Biochemist: The target is UPF0201 protein Msed_1787 from Metallosphaera sedula: MTRIVVTAEIRPSEDEDKVKVAVANFFSFKSSKVEEGKYRLFVAESDTLSSLSKFHRVLREERILDAARKYLRRGIEGDRLTFMIHKQAAYVGKITFVDSENESPLGPITYTVFHRDLEAVVDWLAPRTSRGRPLWDNPMPED

The starting antibody Fv, numbered sequentially along each chain, is: VH: QVQLVQSGAEVKKPGASVKVSCKAFGYIFELHNIHWVRQAPGQGLEWVGWIIIFFGTTNYAQKFQGRVTMTRDTSISTAYMELSRLRSDDTAVYYCARSNPFFNAFGIWGQGTMVTVSS VL: DIQMTQSPSSVSASVGDRVTIACRASESIDDNLNWYQQRPGKAPQLLIYAADNLQSGVPSRFSGSGSGTDFTLTINSLQPEDFATYYCQQYDSNTRTFGGGTKLEIK

Structural biologist: All structures and outcomes here are computed predictions, not measurements, and real binding may differ.

Biochemist: What does heavy P101G do?

Structural biologist: The proline rests against target T82 and hydrogen-bonds to it through its backbone. Predicted binding is about unchanged, so the starting design remains the incumbent. Glycine only grazes the target, but heavy L31 and H32 gain hydrogen bonds to target R80, which may compensate.

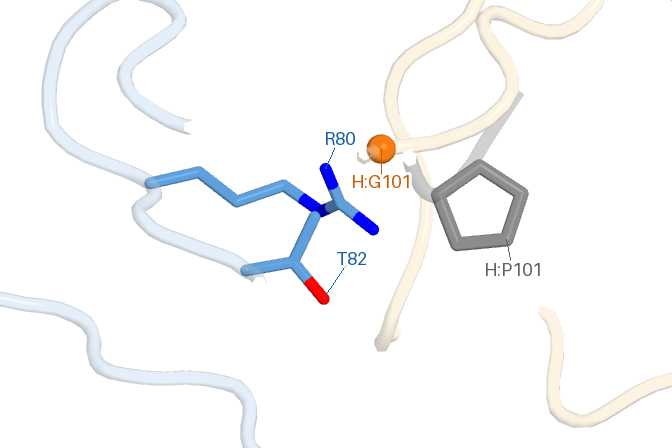
Heavy P101G beside target R80 and T82, with the old side chain gray, the new one orange and target residues blue. Throughout, dashed lines are the polar contacts of just the one model drawn; the discussion ignores those that don't recur across predictions.

Biochemist: And heavy H32F/I52N/N104H?

Structural biologist: Heavy H32 skims target R80, heavy I52 lies against target G78 and D79, and heavy N104 contacts target E77 while hydrogen-bonding to R80 and the I76 backbone. Predicted binding improves, making this the incumbent. Heavy F32 stays peripheral, and heavy N52 meets target F114. Heavy H104 hydrogen-bonds to the backbone of target R74 and I76 and touches G75 and E77. That fuller grip may help, though no mutation can be credited individually.

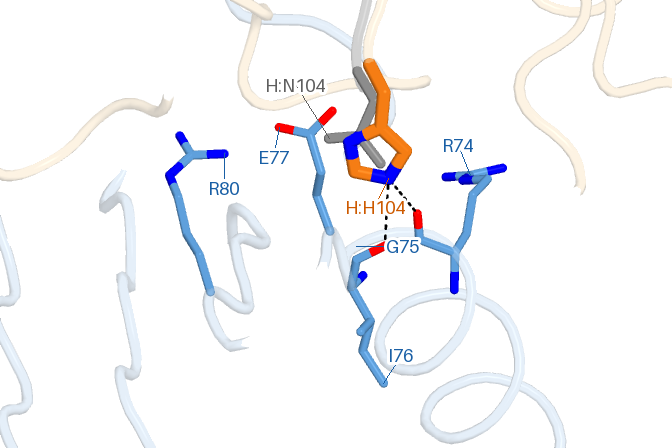
Heavy N104H with target R74, G75, I76, E77 and R80.

Biochemist: How does heavy E30D fare?

Structural biologist: The glutamate hardly reaches target F114. There is a slight improvement in predicted binding, and the mutation is kept. The shorter aspartate forms a salt bridge with target R3, probably outweighing a lost contact between heavy L31 and target T112.

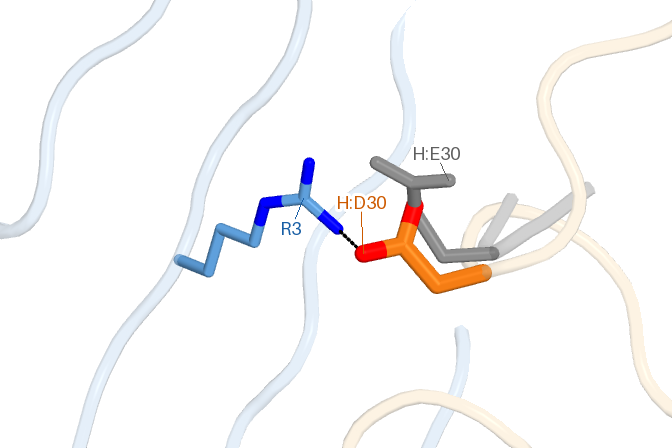
Heavy E30D with target R3.

Biochemist: What about heavy N52G?

Structural biologist: The asparagine leans on target F114. Predicted binding stays about level, so the incumbent keeps it. Glycine makes no lasting contact, suggesting that this side chain contributes little.

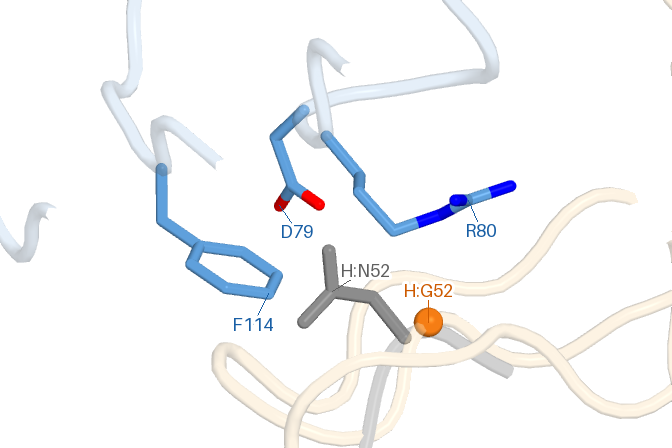
Heavy N52G near target D79, R80 and F114.

Biochemist: What happens with heavy W50Y/F54M/F55D?

Structural biologist: Heavy W50 touches target G78, heavy F54 covers target M1, R3 and F114, and heavy F55 nestles among target M1, D79, F114, H115 and R116. Predicted binding is greatly reduced, and the candidate is dropped. Tyrosine makes only glancing contact, methionine loses target M1, and aspartate puts negative charge beside target D79. The salt bridge to target R3 also goes. Lost aromatic packing and charge repulsion are plausible causes, but their shares cannot be separated.

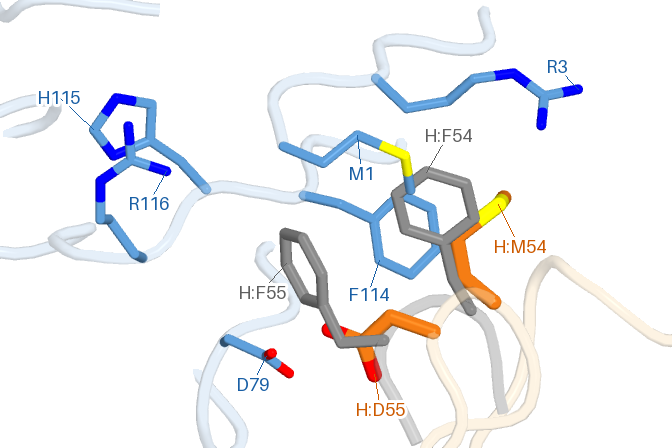
Heavy F54M/F55D with target M1, R3, D79, F114, H115 and R116.

Biochemist: And heavy F32E?

Structural biologist: The phenylalanine only brushes target R80. This mutation reduces predicted binding and is discarded, even though glutamate forms a salt bridge with that arginine. Stripping water from the charges may cost more than pairing them returns, and heavy F54 also loses touch with target M1.

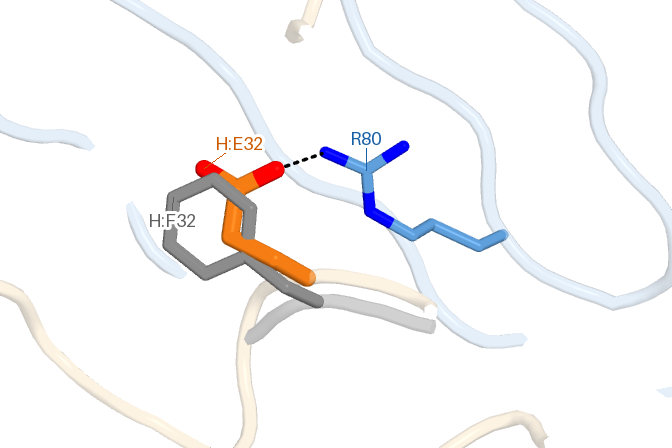
Heavy F32E with target R80.

Biochemist: What comes of heavy F102P?

Structural biologist: The phenylalanine sits against target M84. Predicted binding is improved, so proline joins the incumbent. It keeps that contact, while neighbouring heavy P101 now rests on target R80. Proline restricts the backbone, so the consecutive pair may hold CDR-H3 in a shape suited to this surface.

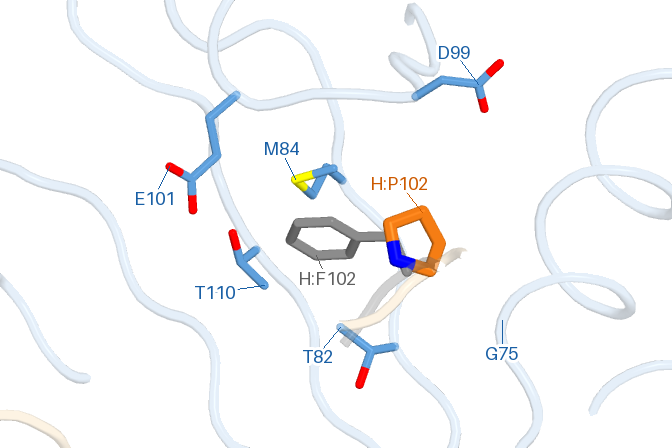
Heavy F102P among target G75, T82, M84, D99, E101 and T110.

Biochemist: How about heavy D30E/P102F/F103H?

Structural biologist: Heavy D30 pairs with target R3, heavy P102 touches target M84, and heavy F103 lies on target R74 and D99. With predicted binding reduced, the incumbent stands. The restored phenylalanine touches target T82, F83, M84 and T110, but glutamate loses the salt bridge and histidine finds no stable partner. Undoing two favorable mutations could explain the result without blaming the histidine.

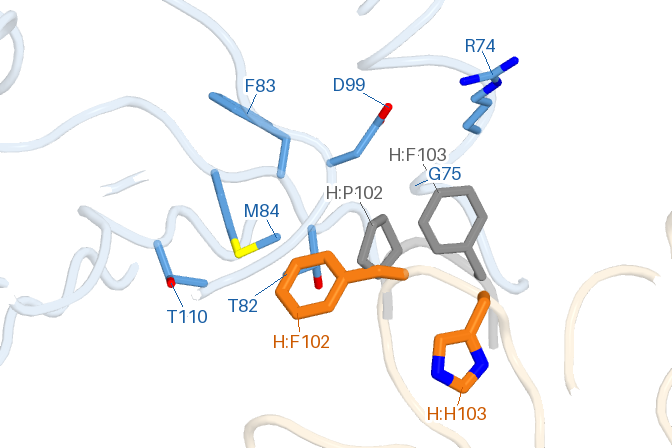
Heavy P102F/F103H with target residues including R74, T82, F83, M84 and D99.

Biochemist: What does heavy H35E/N52D/F54Q give?

Structural biologist: Heavy H35 hydrogen-bonds to target E77, heavy N52 touches target F114, and heavy F54 spans target M1, R3 and F114. The reduction in predicted binding is large, and none is kept. The new glutamate lies close to target E77, while aspartate makes only marginal contacts around target D79. Glutamine retains target F114 and hydrogen-bonds to R3, but loses M1. Repulsion from this acidic target loop probably contributes, as may losing the aromatic ring.

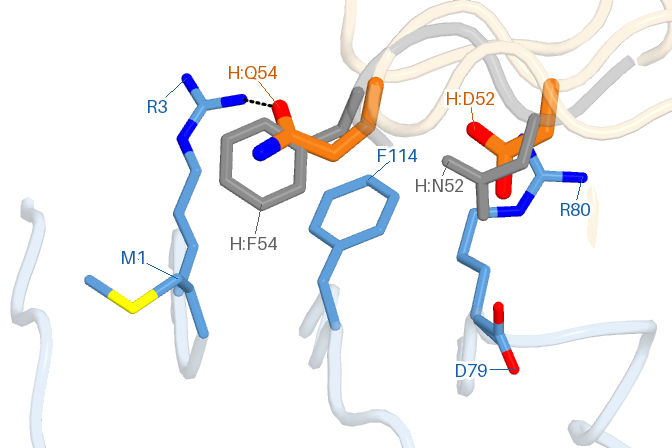
Heavy N52D/F54Q with target M1, R3, D79, R80 and F114.

Biochemist: And heavy N100D/P102K/H104Q?

Structural biologist: Heavy N100 has no consistent contact, heavy P102 meets target M84, and heavy H104 grips target R74 through E77. Predicted binding is reduced, leaving the incumbent in place. Aspartate remains unengaged, lysine still touches target M84, and glutamine preserves the backbone hydrogen bonds but loses target G75. With so much retained, the contacts explain little, though a looser loop is possible.

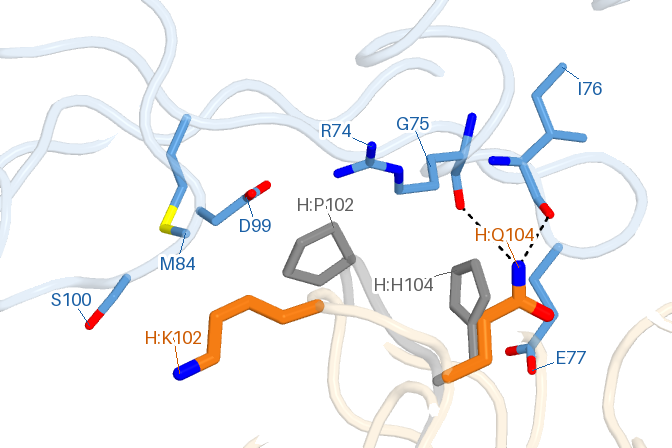
Heavy P102K/H104Q with target residues including R74, G75, I76, E77 and M84.

Biochemist: What is the effect of heavy I28K?

Structural biologist: The isoleucine contacts target E35 and V43. Predicted binding is essentially unchanged, so it stays. Lysine forms a salt bridge with target E35 but also approaches target K33, and attraction and repulsion may cancel.

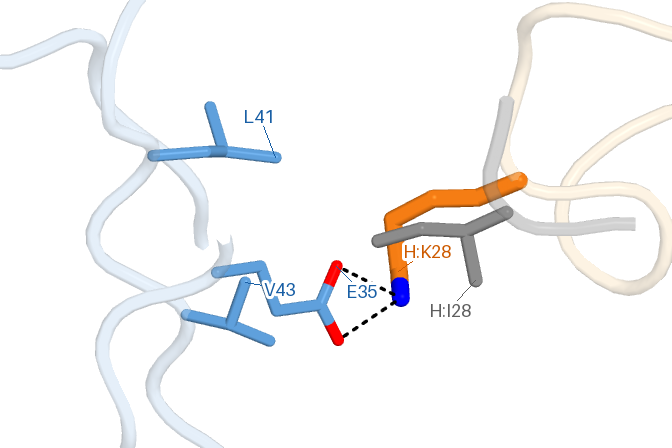
Heavy I28K with target E35, L41 and V43.

Biochemist: And heavy A105G?

Structural biologist: The alanine has no regular partner on the target. Predicted binding holds about steady, and the mutation is not adopted. Glycine has no partner either, so the methyl group seems to matter little.

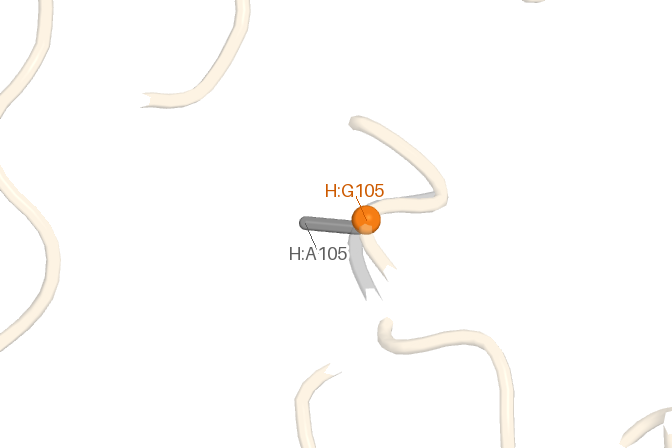
Heavy A105G, with no target residue near enough to draw.

Biochemist: How does heavy F32H/P102F/H104N compare?

Structural biologist: Heavy F32 grazes target R80, heavy P102 rests on target M84, and heavy H104 holds target R74 through E77. This candidate shows reduced predicted binding and is set aside. Histidine remains peripheral, phenylalanine shifts to target Y71, R74 and S100, and asparagine loses target G75 and the R74 backbone bond. Phenylalanine's differing placements across candidates fit the idea that proline steadies the loop, although these reversions are not separated.

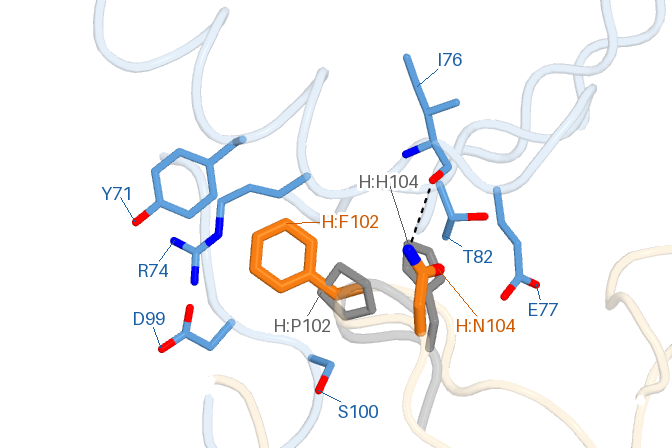
Heavy P102F/H104N with target residues including Y71, R74, I76, E77 and S100.

Biochemist: What about heavy T57H/P101Q/F103A?

Structural biologist: Heavy T57 hydrogen-bonds to target D79, heavy P101 lies on target R80 and T82, and heavy F103 on target R74 and D99. There is no appreciable change in predicted binding, so the incumbent remains. Histidine hydrogen-bonds to target D79 and R116, glutamine bonds to the target R74 backbone, and alanine falls out of contact. Either the phenyl ring is dispensable or the new bonds offset its loss.

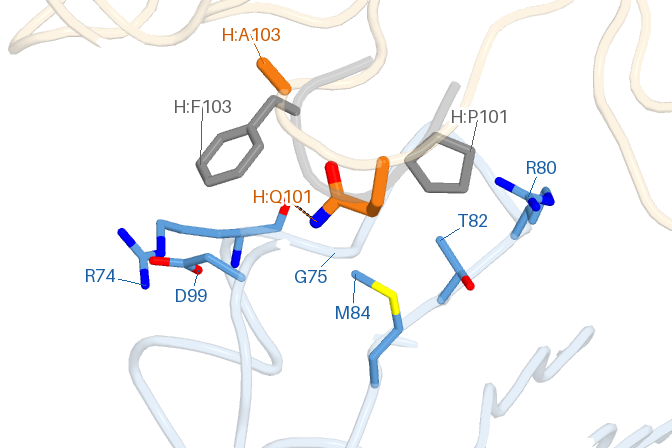
Heavy P101Q/F103A with target R74, G75, R80, T82, M84 and D99.

Biochemist: And heavy F55R/S99K together with light R96D?

Structural biologist: Heavy F55 occupies the patch around target F114, while target E77 takes a hydrogen bond from heavy S99 and a salt bridge from light R96. Predicted binding comes out about the same, and nothing is carried forward. Arginine keeps much of the ring's packing, pairs with target D79 and hydrogen-bonds to the target M1 backbone. Light D96 brings like charge near target E77, but heavy K99 supplies a replacement salt bridge, which may balance it.

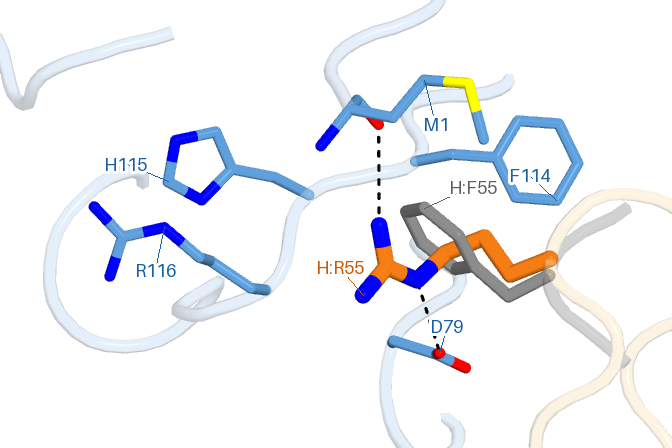
Heavy F55R with target M1, D79, F114, H115 and R116.

Biochemist: What does heavy F103W do?

Structural biologist: The phenylalanine contacts target R74 and D99. Predicted binding is effectively unchanged, so it is retained. Tryptophan keeps both partners and reaches target S100, but the extra surface apparently adds little.

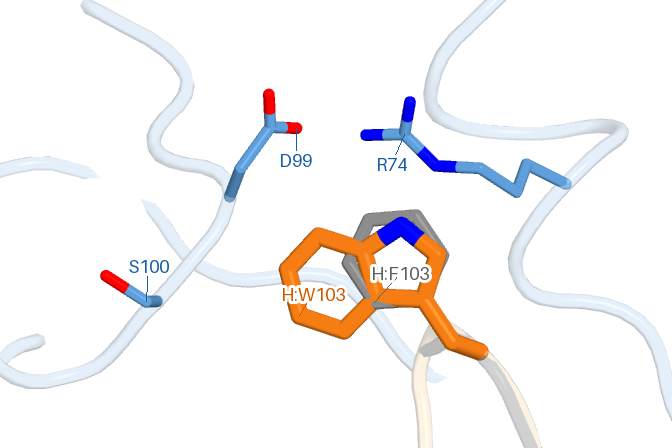
Heavy F103W with target R74, D99 and S100.

Biochemist: Which design is best overall?

Structural biologist: The incumbent, carrying heavy E30D/H32F/I52N/F102P/N104H, has greatly improved predicted binding over the start and a confidently modelled interface. Its sequence is: VH: QVQLVQSGAEVKKPGASVKVSCKAFGYIFDLFNIHWVRQAPGQGLEWVGWINIFFGTTNYAQKFQGRVTMTRDTSISTAYMELSRLRSDDTAVYYCARSNPPFHAFGIWGQGTMVTVSS VL: DIQMTQSPSSVSASVGDRVTIACRASESIDDNLNWYQQRPGKAPQLLIYAADNLQSGVPSRFSGSGSGTDFTLTINSLQPEDFATYYCQQYDSNTRTFGGGTKLEIK

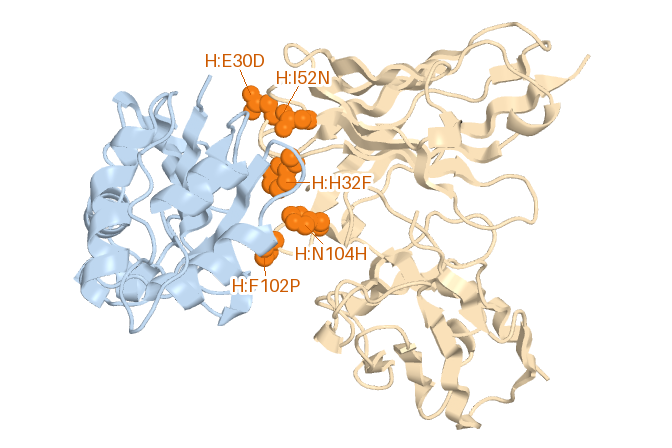
The whole final complex, with the target pale blue, the binder pale orange and side chains differing from the start as orange spheres.

Biochemist: So what does this target want from a binder?

Structural biologist: The predictions favor surrounding target E77 with hydrogen-bond donors and a positive charge, here heavy N33, H35 and S99 and light R96, with heavy H104 holding the adjacent target backbone. They favor broad packing around target F114 from heavy L31, F54 and F55, although arginine at heavy 55 is tolerated in one combination. They also prefer a short acid at heavy 30, facing target R3, and proline at heavy 102, against target M84. Heavy 28, 52, 101, 103 and 105 appear more forgiving.

The main thing to avoid appears to be uncompensated negative charge near target E77 and D79, especially alongside lost aromatic packing, though that evidence comes from combined mutations. Nor does a new salt bridge guarantee improved predicted binding: one accompanies a slight gain at heavy 30, no change at heavy 28 and a reduction at heavy 32.